The target is a TetR family transcriptional regulator C-terminal domain-containing protein from Streptomyces.

Target sequence: MNAGQIEILEDVERPGIERVRALLARVIEGEFEHREDGHSIGCLTVNTTVELAARDPEAAALLERDLATRLAMLRTAIRSGQQDGDITTRRSADALARYVNAVIGGMRISAQGGADRATLESIAETALDALTVR

Starting minibinder sequence: SLLSPYDATVEFVVDDDAPGDPGVADVFVNMTVPAAIAEGITAEKVRERFGAPAVALKAKDNPDTGTVSMRVLILDVDKKLSPDEIVARVLAN

In silico complex, binder last:
């Protein structure tokens, strides 16, 4: 998770659901920013991450710490939204944070498979709908 | 919701769908403190004081009274801590 993603999730003046929306939008922009330069780097980064984690214990530990940080930051945004009534309480904040993280991973893999912006935006809206079900 | 010197309340969050670690819970602390005291309370300092994986802190200035109203969300707080101990740790330098 980069500094821009952390800043989005830490923006406490923004409702929790809107922090998640902004994060998903930033992920989409990231996938298409590289395409304007010739190639998507999202899939390459995912493949490199998996291969590196399998071979290098220090890299695996760093990736585990990055995941833990991402899940904790997502959990603060989601818990805030649950308290304020803009995110569903049908599931724990931990479960919803893990769900959003999985959606982000799937969005990146789909972009590598050639999914266009509209497809990724549809995935993101579906995820946001799931976070707001009553 | 226990009172403290700064009219603080503590809420432990209960989830229906998964047992987390039964020894910890997420906690909301709401309080209104003098502005000088609020300057010493940041999300990073609170995170360090609790050893929490993350803390979110929302603050609203009350200029008419010289106070700041704060909501502090602290992840994975030890359930053995009393509300008074939690508030005291949020306030510690």
């Amino acid at each position: 998770m980069n500094a821009g993603q952390i800043e989005i999730l830490e923006d406490v003046e923004r409702p929790g659901i809107e922090r998640v929306r902004a994060l998903l939008a930033r992920v989409i922009e990231g996938e298409f920013e590289h395409r304007e330069d010739g190639h998507s780097i999202g899939c390459l980064t995912v493949n490199t991450t998996v291969e590196l984690a399998a071979r290098d214990p220090e890299a695996a530990a760093l990736l585990e710490r990055d995941l833990a940080t991402r899940l904790a930051m997502l959990r603060t945004a989601i818990r805030s939204g649950q308290q304020d009534g803009d995110i569903t309480t049908r599931r724990s904040a931990d479960a919803l944070a893990r769900y959003v993280n999985a959606v982000i991973g799937g969005m990146r893999i789909s972009a590598q498979g050639g999914a266009d912006r509209a497809t990724l935006e549809s995935i993101a809206e579906t995820a946001l709908d799931a976070l707001t079900v009553r | 919701s226990l009172l403290s010197p700064y009219d603080a309340t503590v809420e432990f969050v209960v989830d229906d769908d998964a047992p987390g670690d039964p020894g910890v819970a997420d906690v909301f602390v709401n309080m209104t403190v003098p502005a000088a005291i609020a300057e010493g309370i940041t999300a990073e300092k609170v995170r360090e004081r609790f050893g929490a994986p993350a803390v979110a802190l929302k603050a609203k200035d009350n200029p008419d009274t010289g106070t700041v109203s704060m909501r502090v969300l602290i992840l994975d707080v030890d359930k053995k801590l009393s509300p008074d101990e939690i508030v005291a740790r949020v306030l510690a330098n």

All structures and effects on binding described here are computed predictions, not measurements.

The first variant, A54S/L57I, leaves the modelled interaction about as strong as in the starting design. Both replacements lie in the binder's third strand. Serine at position 54 rests against the target's A72 as alanine did, and isoleucine at 57 keeps leucine's marginal contact with the target's V12. Each side chain stays close to its original size, which probably explains why so little changes. The starting design remains the parent, the design on which further replacements are made.

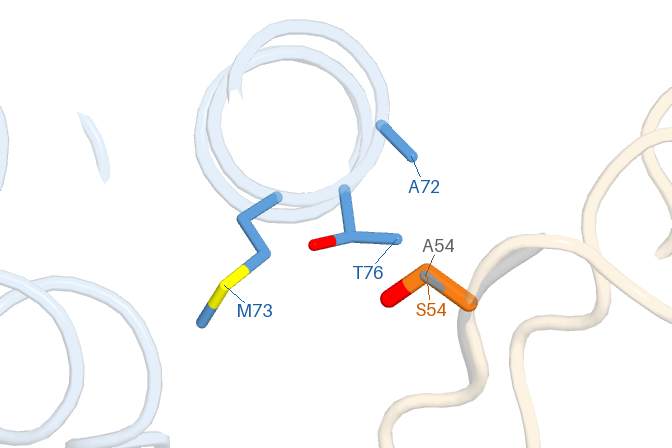
A54S beside target residues A72, M73 and T76, with the old side chain in gray, the new one in orange and the target's residues in blue. Each close-up shows one of several predicted models, with close polar atoms joined by dashes; the discussion ignores those that don't recur across predictions.

With E11D/A59D, the modelled interaction becomes much weaker, and the binder can no longer be placed reliably on the target. In the parent, E11 on the first strand hydrogen-bonds to the target's Q83, while A59 on the third has no consistent contact. Aspartate may be too short to make the same bond, but it is also a poor strand former and is introduced into strands at both positions. Neither replacement is kept.

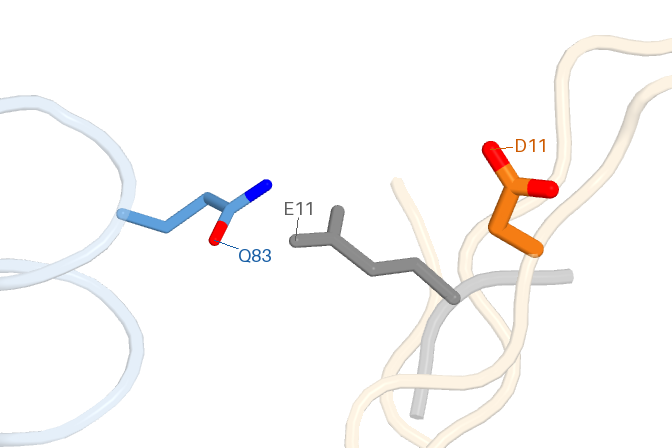
E11D and the target's Q83, with the variant superimposed on the parent's pose.

E11Q/D61P strengthens the modelled interaction. Glutamine has the reach of glutamate and preserves the hydrogen bond to the target's Q83, so that bond needs no charge. Position 61, in the third strand, makes no lasting target contact as either aspartate or proline. The contacts therefore do not explain the gain, which could come from either replacement or from the removal of negative charge by both. This variant becomes the parent.

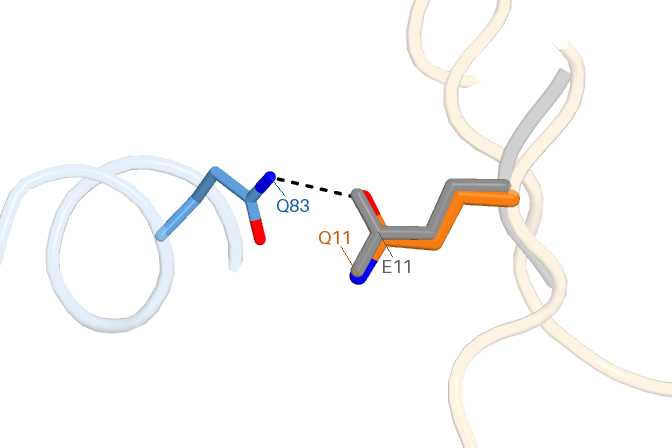
E11Q next to the target's Q83.

The replacements D15L/A18Y weaken the modelled interaction sharply, leaving no dependable pose. The parent's loop residue D15 forms a salt bridge with the target's R79 and lies against its S92, which the binder's A18 only brushes. Leucine cannot pair with an arginine's charge, and tyrosine adds considerable bulk to the same loop. Loss of the salt bridge is a plausible cause, although crowding may contribute, and the pair is discarded.

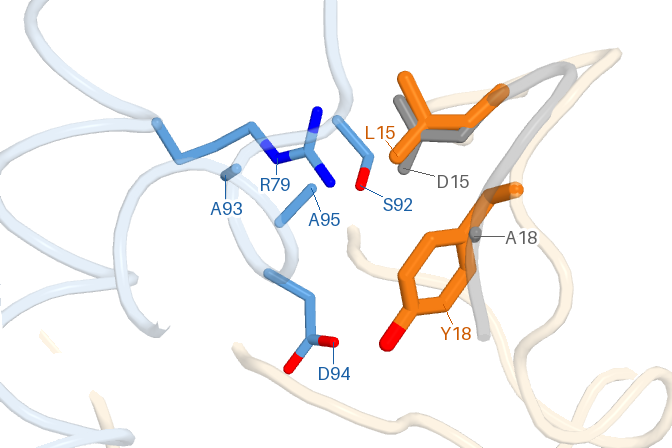
D15L and A18Y, overlaid on the parent's pose, with target residues R79 and S92 to A95.

For P53L/L75I, the modelled interaction is far weaker and the binder's position uncertain. Both are loop positions: in the parent, P53 grazes the target's A72, and L75 sits against the helical surface formed by its A72, R75 and T76. Isoleucine branches closer to the backbone than leucine and may fit that surface poorly, while removing proline may loosen the loop leading into the third strand. The parent is retained.

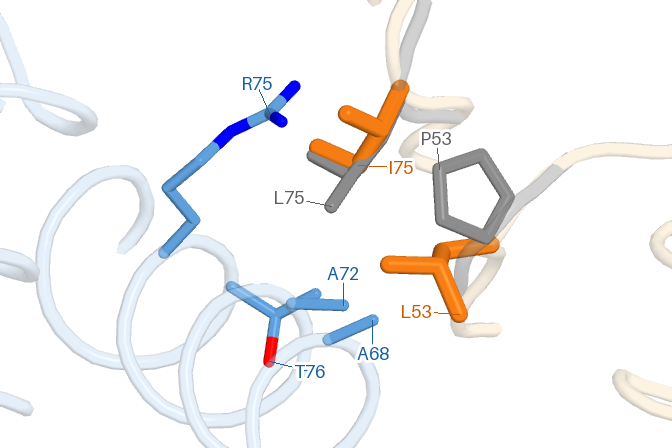
L75I and P53L, placed on the parent's pose, near target residues A68, A72, R75 and T76.

L73A/L75W makes the modelled interaction much weaker, with no reliable arrangement of the complex. L73, on the binder's fourth strand, normally packs against the target's T76 and R79. Alanine removes most of that nonpolar surface, while tryptophan puts a large ring where L75 met the same helix. A gap at one position, an obstruction at the other, or both could account for the result, and neither replacement goes forward.

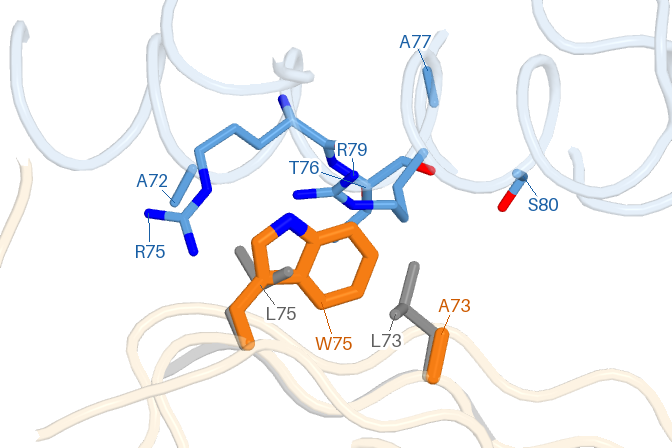
L75W and L73A on the parent's pose, with target residues including A72, R75, T76 and R79.

When Q11N/A54L is introduced, the modelled interaction weakens greatly and no credible pose emerges. Asparagine retains the amide with which the binder's Q11 bonds to the target's Q83, but on a shorter side chain. Leucine is much larger than the alanine or serine previously accommodated against the target's A72, and may hold the third strand away from the helix. The two effects cannot be separated here, and the parent stands.

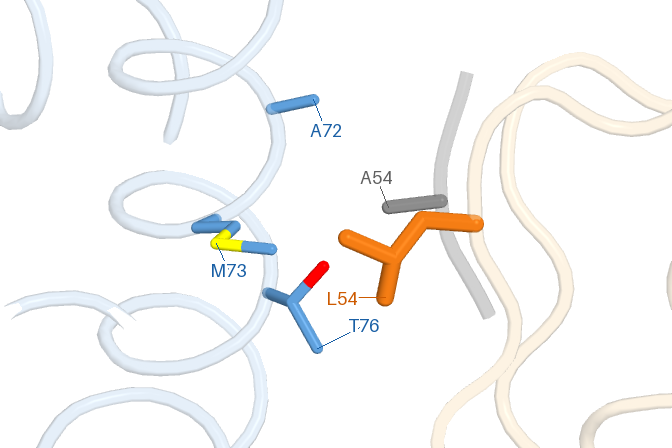
A54L facing target residues A72, M73 and T76.

D17E/L57M has no appreciable effect on the modelled interaction. The binder's loop residue D17 lay against the target's R91 and hydrogen-bonded to the backbone of S92, whereas the longer glutamate only skims S92 and A95. Methionine at 57 remains at the fringe of the target's V12. Since these aspartate contacts are lost without evident cost, they appear to be dispensable. The variant offers no advantage and is set aside.

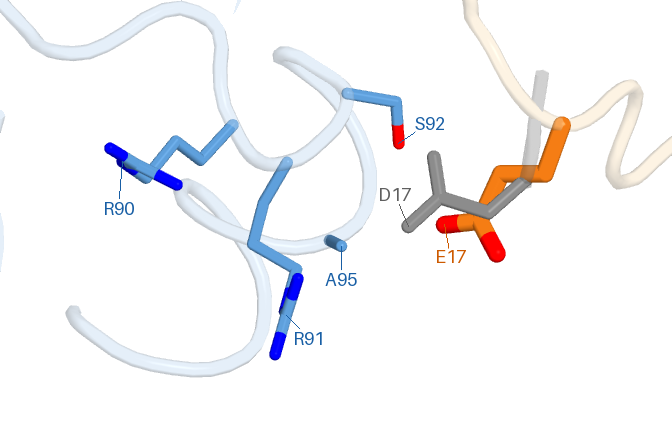
D17E with target residues R90, R91, S92 and A95.

A much weaker modelled interaction follows from Q11E/K45D. The binder adopts a different pose, in which position 11 loses its hydrogen bond to the target's Q83. Position 45, in the binder's second helix, has no persistent target contact before or after. Glutamate at 11 made the bond in the starting design, so suspicion falls on the charge reversal at 45 or on the combined increase in negative charge, although neither is established. The parent is unchanged.

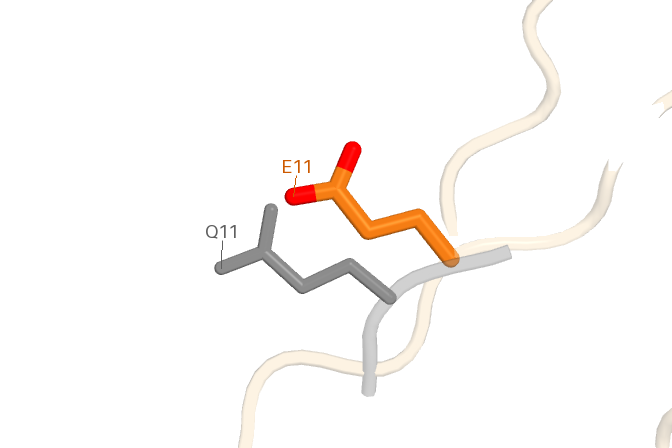
Q11E, with the parent superimposed on the variant's pose and no target residue near enough to be drawn.

P53W/L75M also leaves the modelled interaction far weaker, and the binder without a well-defined position. Methionine is a flexible, nonpolar substitute for the leucine that covers the target's A72, R75 and T76. Tryptophan is a more drastic substitute for a proline that only just reaches the target's A72. This variant shares the loss of the binder's P53 with P53L/L75I, which suggests that the proline matters to loop shape, though position 75 changes in both. It is not adopted.

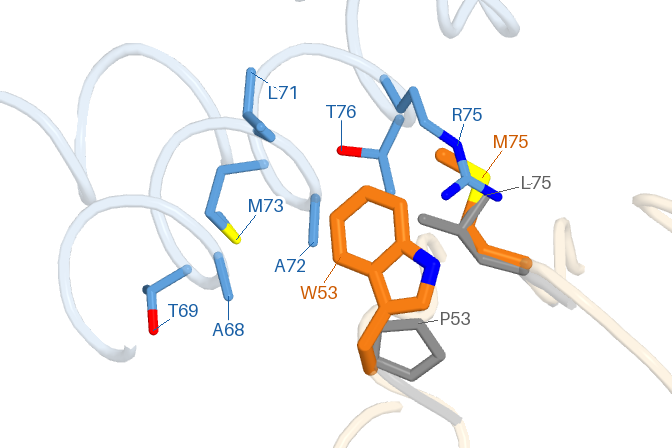
L75M and P53W, overlaid on the parent's pose, with target residues including A68, A72, R75 and T76.

In A52Q/L75A, the strength of the modelled interaction is essentially unchanged. Loop position 52 stays clear of the target, and alanine at 75 only lightly touches the target's A72, R75 and T76. The pose shifts so that the binder's A54 gains packing against the target's M73 and T76, and its D17 bonds to the target's S92 in place of the earlier backbone bond. Meanwhile, the binder's Q11 loses the target's Q83, and its K58 leaves the target's V12.

These exchanges seem to balance, so the parent is kept. Leucine at 75 is evidently not indispensable, and the earlier losses involving it more likely reflect awkward shapes or the accompanying replacements.

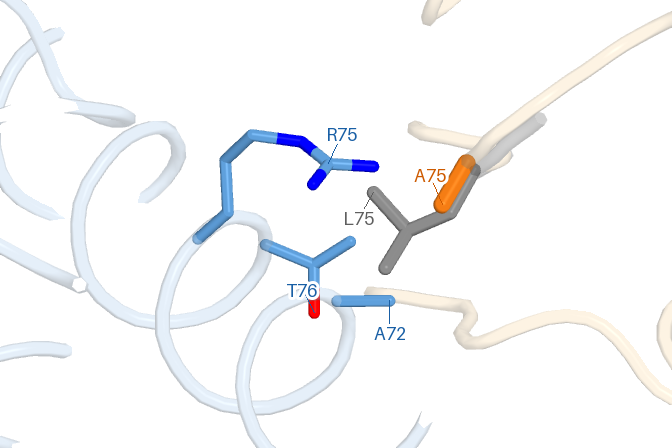
L75A with target residues A72, R75 and T76, the parent being superimposed on the variant's pose.

The modelled interaction weakens severely with D15S/L57A, for which no pose is convincing. Serine is polar but cannot reproduce the salt bridge from the binder's D15 to the target's R79. Alanine shortens a side chain that had little contact with the target's V12, although it might affect the binder's own strand packing. Together with D15L/A18Y, this points to a need for negative charge at 15, without isolating it. Both replacements are dropped.

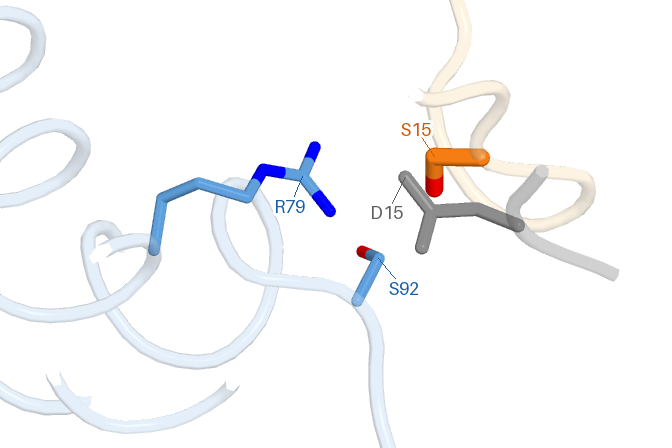
D15S beside the target's R79 and S92.

Q11Y/F28Y gives a far weaker modelled interaction and no trustworthy placement of the binder. F28, on the binder's second strand, packs against the target's R79 and Q83, and Q11 hydrogen-bonds to the same glutamine. The variant adds a hydroxyl to the existing ring and exchanges a slender amide for another ring, which may overcrowd this part of the helix. The parent is preserved.

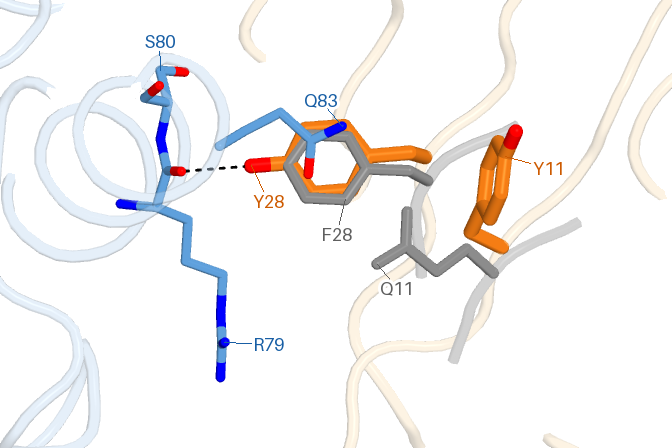
F28Y and Q11Y around target residues R79, S80 and Q83.

Under Q11L/L73S, the modelled interaction again becomes much weaker, and the pose is unresolved. Leucine at 11 cannot hydrogen-bond to the target's Q83, and the small, polar serine at 73 offers little to cover its T76 and R79. The bond to Q83 was lost without penalty in A52Q/L75A, whereas both variants that shorten the binder's L73 fare badly. Lost packing is thus the likelier explanation, though untested alone. The variant is rejected.

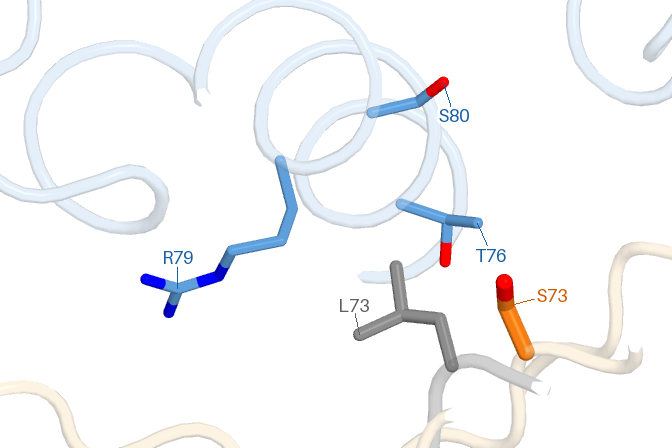
L73S opposite target residues T76, R79 and S80.

With D16K/V24T, the modelled interaction grows stronger. Both positions are in binder loops, and neither makes a sustained target contact before or after replacement, so the contacts offer no explanation. Lysine reverses a charge within a run of aspartates, and threonine is a polar counterpart of valine. An indirect effect on loop conformation or overall charge is conceivable. The two are carried forward together in the new parent.

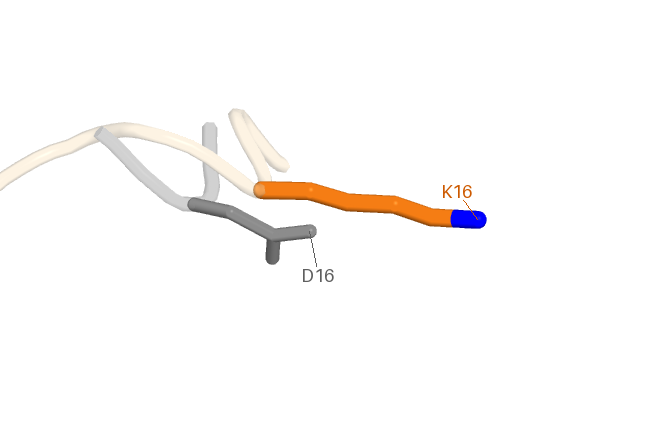
D16K, with no target residue close enough to be drawn.

A56E/L57T yields a stronger modelled interaction. In the binder's third strand, A56 scarcely reached the target's V12 and T76. Glutamate extends far enough to pack against V12, form a salt bridge with the target's R19 and hydrogen-bond to its S80. The binder's R71 also gains a hydrogen bond to that serine, while T57, like leucine, makes only glancing contact with the target's V12. The new contacts make E56 the probable source of the gain, although threonine, a good strand former, may help. This variant replaces the parent.

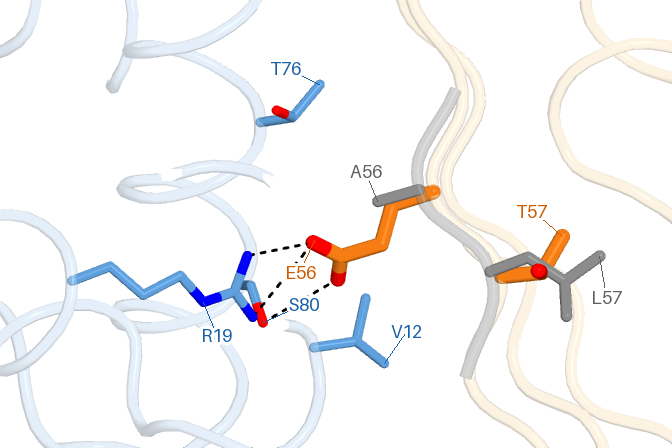
A56E and L57T with target residues V12, R19, T76 and S80.

Q11N/F28E weakens the modelled interaction. The shorter asparagine at 11 hardly reaches the target's Q83 and loses the hydrogen bond. Glutamate at 28 bonds to and lies against Q83 instead, but gives up the ring's packing on the target's R79. The binder's L73 also moves from the target's T76 to S80, and its K58 comes close to the like-charged target residue R19. The new bond apparently fails to offset these changes, and the parent is kept.

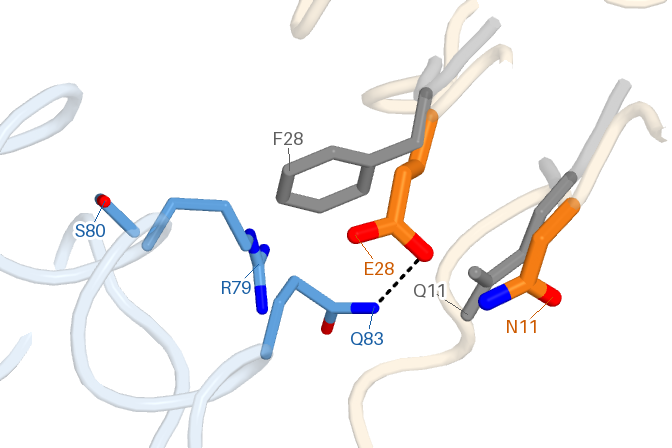
F28E and Q11N near target residues R79, S80 and Q83.

The best design overall is therefore the one carrying E11Q/D16K/V24T/A56E/L57T/D61P. Its modelled interaction is much stronger than that of the starting design, and its interface is predicted with confidence.

Final sequence: SLLSPYDATVQFVVDKDAPGDPGTADVFVNMTVPAAIAEGITAEKVRERFGAPAVETKAKPNPDTGTVSMRVLILDVDKKLSPDEIVARVLAN

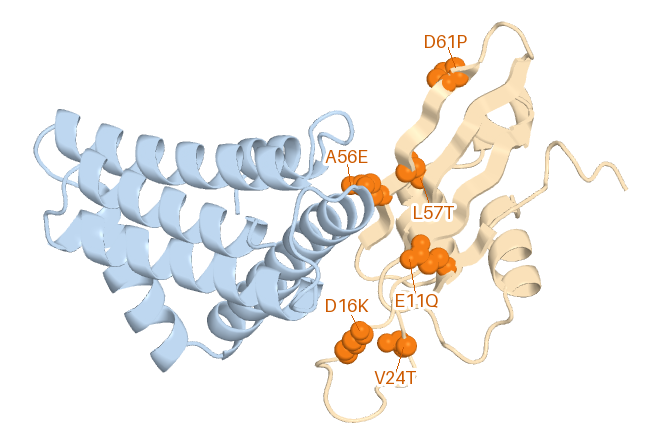
The final complex, with the target in pale blue, the binder in pale orange and the side chains that differ from the start as orange spheres.

Against this target, the predictions favor a nonpolar core laid along the helix from A72 to Q83 and bordered by complementary charges. The target's R79 is central, with the binder's V13, F28 and L73 packed against it and acidic side chains at 15 and 26 pairing with its charge. The binder's D26 and D76 engage the target's R75, while its K58 and R71 pair with the target's D84. Glutamate is favored at binder position 56, where it reaches the target's V12, R19 and S80, and glutamine at 11 has a suitable length for the target's Q83. Opposite the target's A72, the models accommodate a small residue at 54 and leucine at 75, or alanine there with a shift in pose. Positions 17 and 57 appear more permissive.

The predictions disfavor variants that remove the charge at binder position 15, shorten L73, replace P53 or F28, or add bulk at 11, 18, 54 or 75. Added acids at 45 and 59, which contact no target residue consistently, also accompany large predicted losses. Because every variant combines two replacements, these preferences remain inferences from pairs.